# Tuning a minibinder against an anti-sigma factor antagonist

The target is an anti-sigma factor antagonist from unclassified Ignavibacteria.

Target sequence: MNFSQEKINGILVEHVHLSRATKDHAEQFKKFLMKDIEENHFDMIVDLSECEFIDSTFISALVTALKAINQKEGSLKIITNHSEVQSVLELTGMVKVFEVHKDVKEAVDSYRP

Starting binder: SSRKKLIEKLFAIFENPKMAEKYSKAVEGLKKKRDAGEFPSSEALLEQVQKVLAPVFKEFMND

This is the structural model for those sequences.
Amino acid sequence: MNFSQEKINGILVEHVHLSRATKDHAEQFKKFLMKDIEENHFDMIVDLSECEFIDSTFISALVTALKAINQKEGSLKIITNHSEVQSVLELTGMVKVFEVHKDVKEAVDSYRP
Amino acid sequence: SSRKKLIEKLFAIFENPKMAEKYSKAVEGLKKKRDAGEFPSSEALLEQVQKVLAPVFKEFMND
């Protein structure tokens, strides 16, 4: 499966099992996230730690989901530890839009006071 | 604030895949400048990103 999910401490974690998060899978990914939002999951972590590359079409899918989540006063956080993905997010300004963490534990812990 | 307006513009850009592609290509040169240390602060980088945004918006948002 290209995508899987699990709950950790009541937070839905979306795992992206792709080395290249690109236009070839962006619509499938968007449908996956929007289904979860339709099922009332408004606090999500998107785990890109397996991804070595991301393009603008995949980022657009993330933005669509974030907008829907924000309308429900939720949150969408991103996990990445690959320098190329981090660089793309930084240069496009997406680090101002998304909260970015290096691993699942850090991202889950960010929901705690 | 200018930060909030930037975030709103980034939402608009990335909701449109062709606009997102144009914007991403326009900031490629900024990567070389940032790597060379030409941006002393995040505010300086934001200022250059805003200069890249305006032509993209004009191309895709004109009536």

Every structure and binding outcome described here is a computational prediction, with nothing measured.

## 1. Leu10Phe/Arg34Tyr

Problem: What do two new aromatic side chains, Leu10Phe/Arg34Tyr, do for the starting binder?

Solution: This design is predicted to bind worse. Neither it nor the starting binder has a reliable placement on the target, so contacts cannot explain the difference. The starting binder remains the parent sequence.

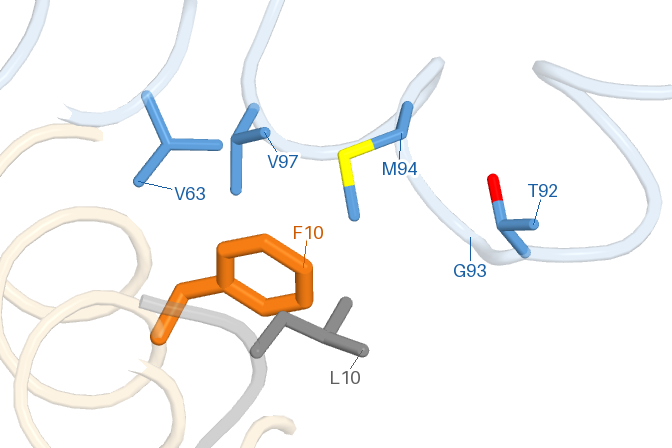
Leu10Phe with target Val63, Gly93, Met94 and Val97, showing the old side chain in gray, the new one in orange and target residues in blue. In every panel, a dashed line is a polar contact in that particular model; some don't hold up in repeat predictions, and the text doesn't count them.

## 2. Leu6Phe/Ser24Phe

Problem: How does the binder fare with Leu6Phe/Ser24Phe, in helices 1 and 2?

Solution: It is predicted to bind far more tightly, and becomes the parent sequence. A well-defined complex appears, with Phe6 against target Gly93 and Lys96, and Phe24 among target Asp55, Ser56, Ile59, Val88 and Thr92. A ring can cover nonpolar surface beyond serine's reach, which may anchor helix 2, though either mutation could drive the gain.

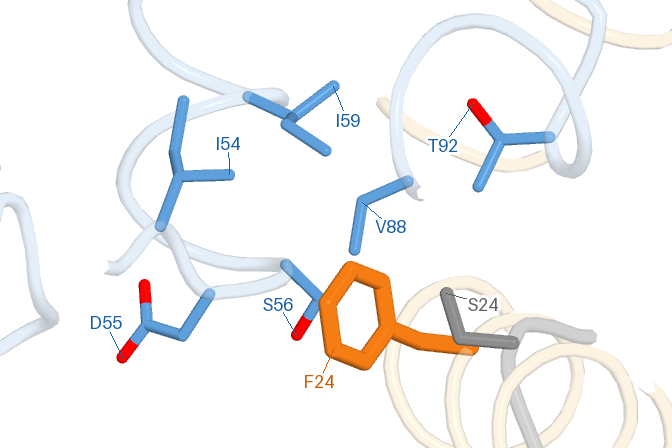
Ser24Phe with target Asp55, Ser56, Ile59, Val88 and Thr92.

## 3. Phe11Tyr/Leu45Ala

Problem: What follows from Phe11Tyr/Leu45Ala, which adds a hydroxyl in helix 1 and trims a side chain in helix 3?

Solution: The pair is predicted to impair binding. Phe11 lies against target Val63, Leu66 and Val97; tyrosine trades Val97 for Lys67 and hydrogen-bonds to target Asn70. Ala45 only grazes target Leu91, where leucine rests against it. The new hydrogen bond may not repay the lost nonpolar contact.

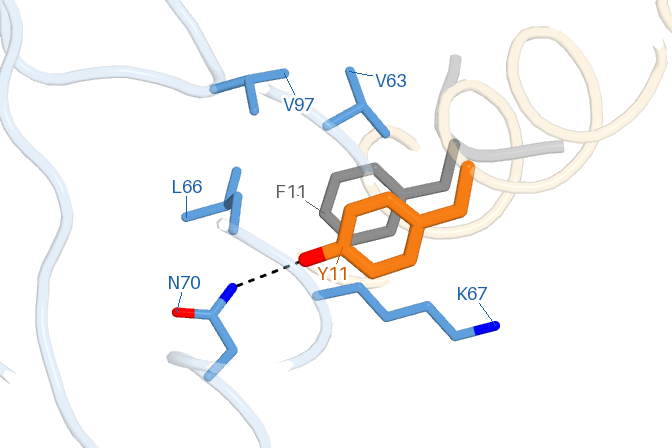
Phe11Tyr with target Val63, Leu66, Lys67, Asn70 and Val97.

## 4. Phe11Ala/Lys31Ile

Problem: How does Phe11Ala/Lys31Ile affect the complex?

Solution: Predicted binding is much weaker, and the binder loses its defined position. Alanine is probably too short for the hydrophobic patch under Phe11. Isoleucine cannot reproduce the salt bridge from Lys31, in helix 2, to target Glu84. Either loss could be responsible.

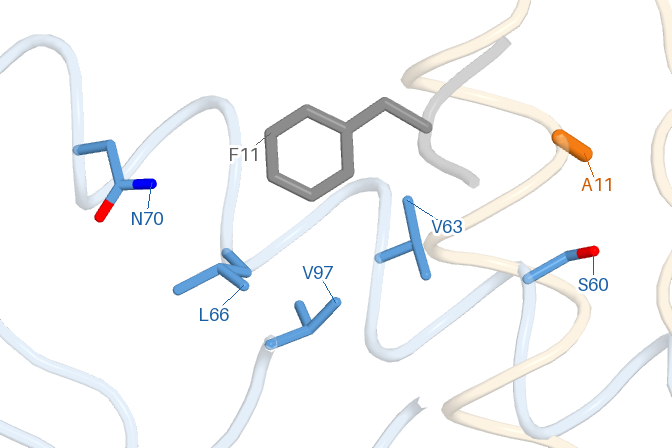
Phe11Ala, overlaid on the parent's pose, with target Val63, Leu66 and Val97.

## 5. Glu21Arg/Leu45Ala

Problem: What happens with Glu21Arg/Leu45Ala, which includes a charge reversal in helix 2?

Solution: The design is predicted to bind more weakly. Binder residue 21 just brushes target Ser56 in either form, and Ala45 again nearly loses target Leu91, although Phe11 gains target Lys67. Leu45Ala, shared with design 3, is the likelier cause, but it is never tested alone.

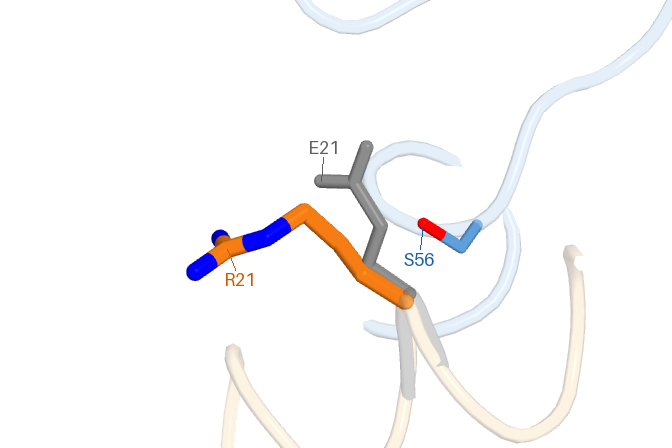
Glu21Arg with target Ser56.

## 6. Pro17Glu/Glu28Met

Problem: What is the effect of Pro17Glu/Glu28Met, both in helix 2?

Solution: These mutations are predicted to improve binding, and both enter the parent sequence. Glu28 has no lasting target contact, whereas Met28 reaches target Val88, plausibly a good match for its flexible, nonpolar chain. Binder residue 17 stays off the interface, though it could affect the helix.

Elsewhere, Phe11 gains target Lys67, Arg3 loses a hydrogen bond to the backbone of target Lys96, and Lys31 leaves target Ser87.

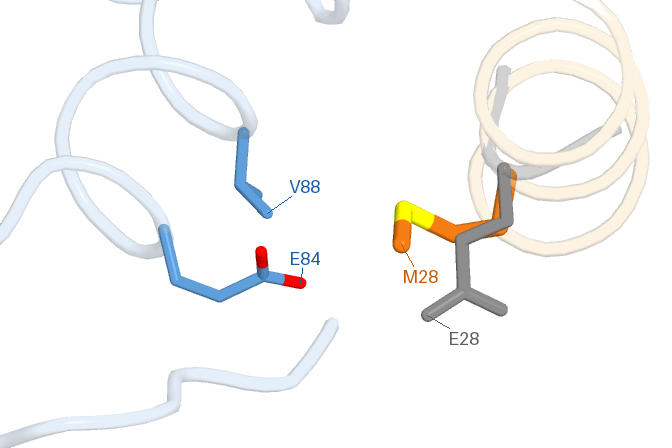
Glu28Met with target Glu84 and Val88.

## 7. Leu10Asp/Val27Gln

Problem: How do the polar replacements Leu10Asp/Val27Gln fare?

Solution: The binder is predicted to bind far worse, with no dependable pose. In the parent sequence, Leu10 meets target Gly93, Met94 and Val97, while Val27 in helix 2 meets target Leu91 and Thr92. Burying polar groups on this largely nonpolar surface probably costs them their water with little in return.

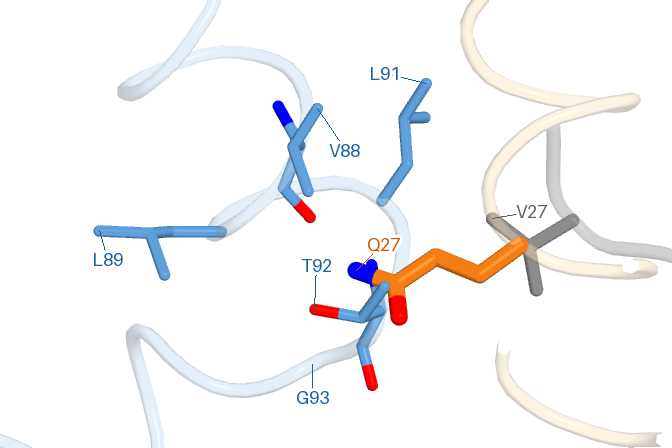
Val27Gln, overlaid on the parent's pose, with target Val88, Leu91 and Thr92.

## 8. Leu45Val/Pro55Glu

Problem: What does Leu45Val/Pro55Glu, in helix 3, do to binding?

Solution: Tighter binding is predicted, so this becomes the parent sequence. Val45 touches target Leu91 less than leucine does, and binder residue 55 has no persistent contact before or after, so local contacts do not explain the gain. Removing proline may steady the helix, and in helix 2, Lys31 now reaches target Val88 and Arg34 reaches target Leu91.

Since valine also loosens the Leu91 contact, that loss alone may not explain the Leu45Ala designs.

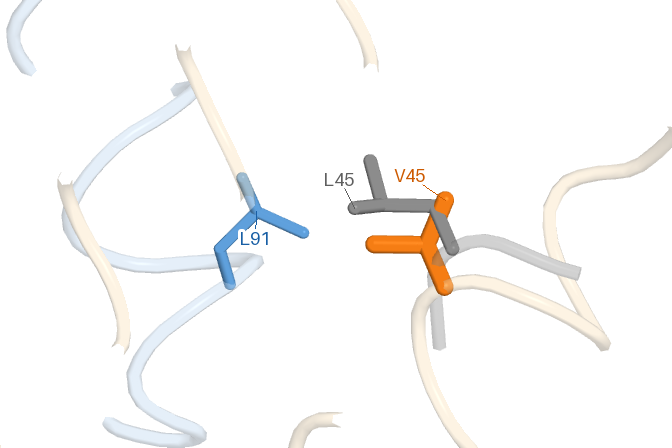
Leu45Val with target Leu91.

## 9. Ile7Phe/Glu21Tyr

Problem: What comes of placing rings in helices 1 and 2 with Ile7Phe/Glu21Tyr?

Solution: The change is predicted to impair binding severely, leaving the binder's placement uncertain. In the parent sequence, Ile7 leans on target Lys96 and Glu21 skims target Ser56. The larger rings may crowd the interface or disturb the binder's own packing, but these contacts cannot settle it.

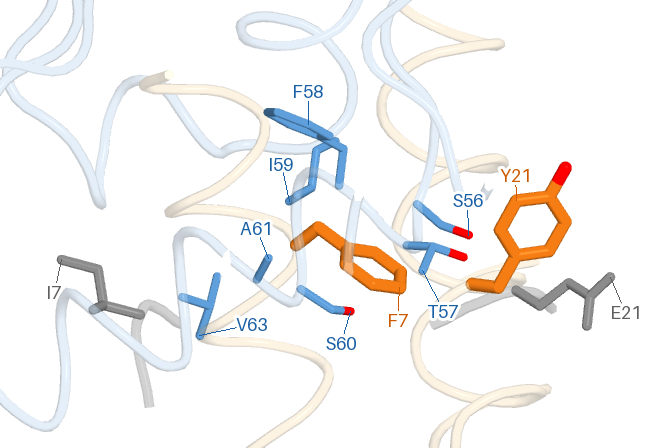
Ile7Phe/Glu21Tyr, overlaid on the parent's pose, with target Ser56, Ile59, Ser60 and Val63.

## 10. Phe11Leu/Phe60Leu

Problem: How does exchanging rings for leucines in Phe11Leu/Phe60Leu turn out?

Solution: This design is predicted to bind better and takes over as the parent sequence. Leu11 keeps target Val63 and Val97 but gives up Leu66 and Lys67. Binder residue 60, in helix 3, stays clear of the target. Val49 gains target Leu91, while Arg34 loses it and Leu10 loses target Val97.

The contacts offer no clear reason for the gain. Leucine may supply enough nonpolar bulk at position 11 while fitting more easily, or Phe60Leu may help indirectly.

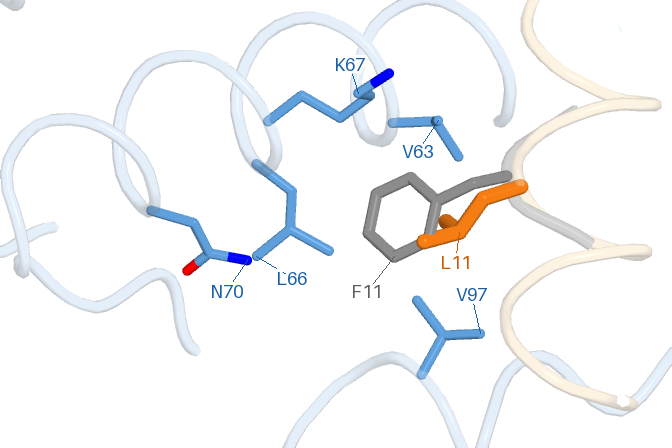
Phe11Leu with target Val63, Leu66, Lys67 and Val97.

## 11. Leu10His/Val49Phe

Problem: What does Leu10His/Val49Phe change?

Solution: It is predicted to bind more weakly. His10 keeps target Met94 and hydrogen-bonds to the backbone of target Thr92, but loses Gly93. Phe49, in helix 3, contacts target Leu91 just as valine does. Arg3, Leu11 and Phe24 lose target Lys96, Val97 and Thr92, respectively, suggesting that the new rings unsettle the surrounding fit.

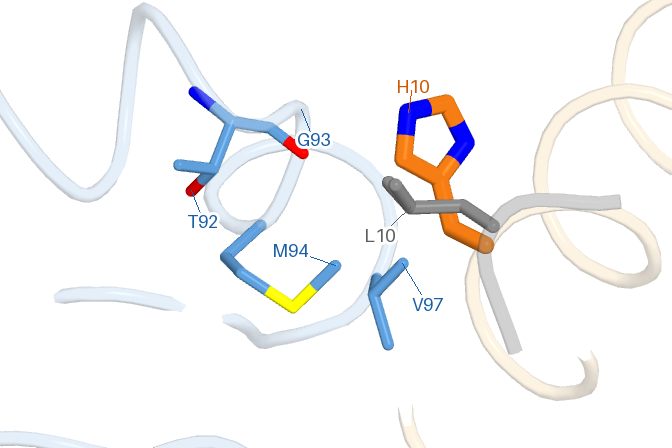
Leu10His with target Thr92, Gly93 and Met94.

## 12. Ile7Val/Phe24Asp

Problem: How does the binder respond to Ile7Val/Phe24Asp?

Solution: The prediction is for worse binding. Val7 keeps target Lys96, and both it and Leu10 pick up target Val97. Asp24, however, retains only Ser56 from the broad target patch under Phe24. A short, charged side chain probably leaves target Ile59 and Val88 poorly covered, and it may be repelled by target Asp55.

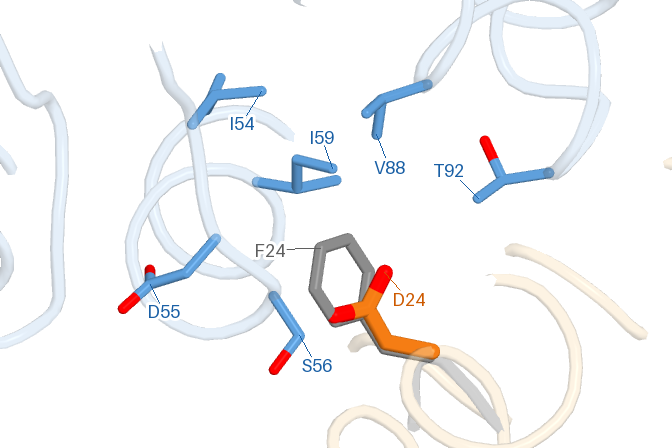
Phe24Asp with target Asp55, Ser56, Ile59, Val88 and Thr92.

## 13. Glu15Val/Phe24Tyr

Problem: What results from Glu15Val/Phe24Tyr, which removes a charge and adds a hydroxyl?

Solution: The design is predicted to bind much more weakly, and no trustworthy complex emerges. Valine cannot form the salt bridge from Glu15, in helix 1, to target Lys67. Tyrosine's hydroxyl may lack room or a partner in the site that holds Phe24. This design cannot separate the two effects.

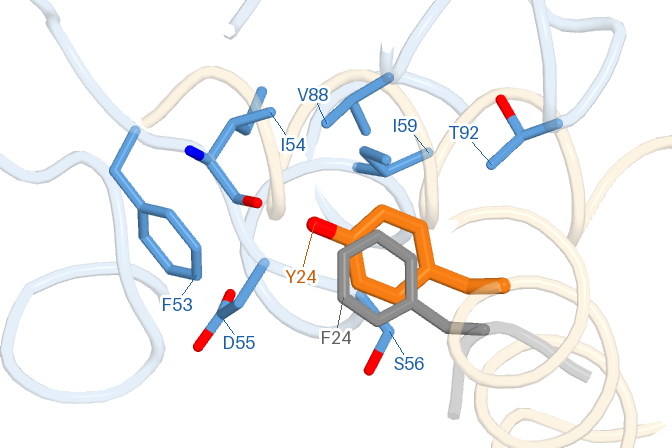
Phe24Tyr, overlaid on the parent's pose, with target Asp55, Ile59, Val88 and Thr92.

## 14. Arg3Gln/Glu15Lys

Problem: What happens when Arg3Gln/Glu15Lys rearranges the charges on helix 1?

Solution: Predicted binding is far worse, and the pose becomes unreliable. In the parent sequence, Arg3 lies along target Lys96, a contact the shorter glutamine may miss. Lys15 would face target Lys67 with a like charge, probably turning attraction into repulsion.

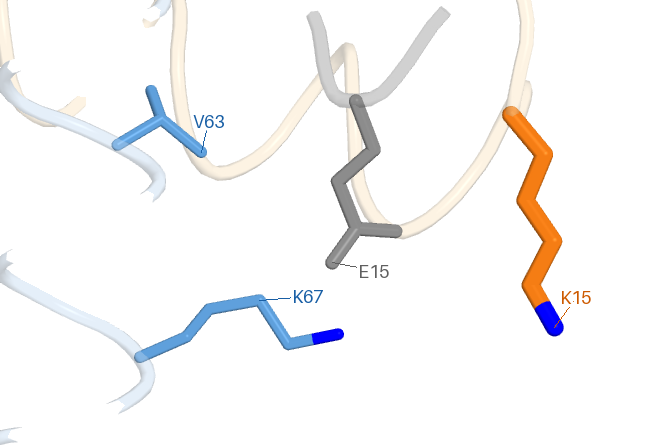
Glu15Lys, overlaid on the parent's pose, with target Val63 and Lys67.

## 15. Arg3Lys/Phe14Leu

Problem: How does Arg3Lys/Phe14Leu, also in helix 1, compare with the parent sequence?

Solution: These mutations are predicted to impair binding. Lys3 loses target Lys96. Leu14 keeps target Val63, Met94 and the backbone hydrogen bond to Ser60, but no longer packs against Ser56, Ile59 or Ser60. Phe24 also slips away from target Asp55. Leucine seems too small to span the surface that Phe14 covers.

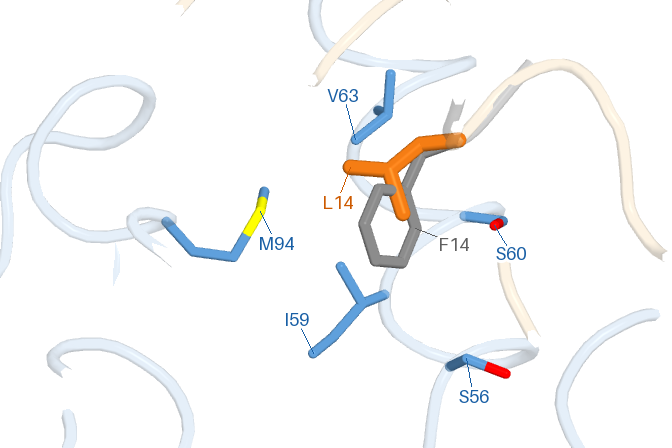
Phe14Leu with target Ser56, Ile59, Ser60, Val63 and Met94.

## 16. Glu15Ser/Lys18Glu

Problem: What is the effect of Glu15Ser/Lys18Glu, which moves a negative charge to helix 2?

Solution: The binder is predicted to bind far more weakly and has no settled placement. Lys18 makes no consistent target contact in the parent sequence, whereas Glu15 pairs with target Lys67. All three Glu15 replacements accompany large predicted losses, which points to that salt bridge, although each comes with a second mutation.

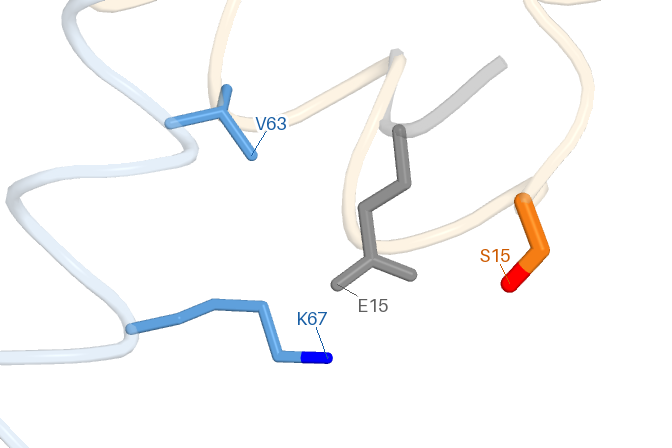
Glu15Ser, overlaid on the parent's pose, with target Val63 and Lys67.

## 17. Phe24Tyr/Arg34Lys

Problem: How do the chemically conservative swaps Phe24Tyr/Arg34Lys fare?

Solution: Much worse binding is predicted, without a credible pose. Arg34 hydrogen-bonds to target Ser87 in the parent sequence, and lysine may not match its reach. Phe24Tyr is shared with design 13, strengthening the suspicion that its largely nonpolar site tolerates a hydroxyl poorly.

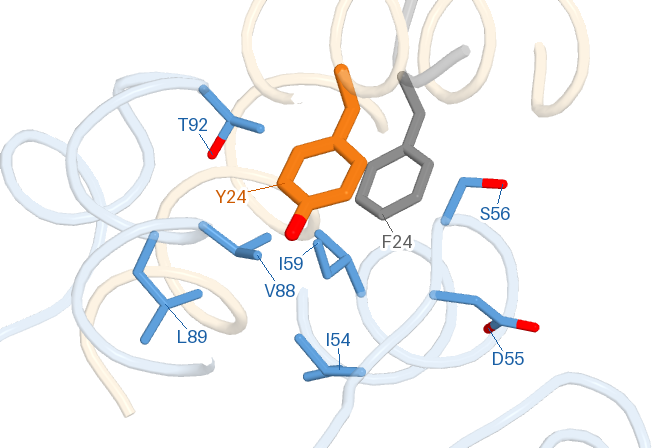
Phe24Tyr, overlaid on the parent's pose, with target Ile59, Val88, Leu89 and Thr92.

## What this target wants from a binder

The best sequence overall is design 10, predicted to bind far more tightly than the starting binder, with a well-defined interface. It carries Leu6Phe/Phe11Leu/Pro17Glu/Ser24Phe/Glu28Met/Leu45Val/Pro55Glu/Phe60Leu.

Final binder: SSRKKFIEKLLAIFENEKMAEKYFKAVMGLKKKRDAGEFPSSEAVLEQVQKVLAEVFKELMND

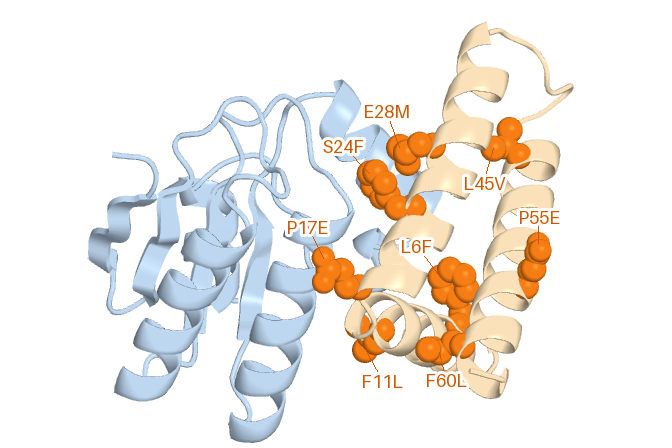
The final complex, with the target in pale blue, the binder in pale orange and side chains that differ from the start as orange spheres.

The predictions favor a hydrophobic center built on binder Phe14 and Phe24, which together cover target Ser56, Ile59, Val63, Val88, Thr92 and Met94. In helix 1, Phe6, Ile7, Leu10 and Leu11 extend that face across target Gly93, Lys96 and Val97. Medium-sized nonpolar residues suit the rest: Val27, Val45 and Val49 against target Leu91, and Met28 against target Val88.

Around this center, the favored design pairs binder Glu15 with target Lys67 and binder Lys31 with target Glu84. Binder Tyr23 hydrogen-bonds to the backbone of target Thr92, Arg34 hydrogen-bonds to target Ser87, and Arg3 rests on target Lys96.

The predictions disfavor polar groups at binder positions 10, 24 and 27, alanine at 11 or 45, a smaller residue at 14, and loss of either salt bridge. Extra rings at 7, 21 or 49 also appear only in designs predicted to bind worse. Because mutations come in pairs, each single-position preference remains an inference.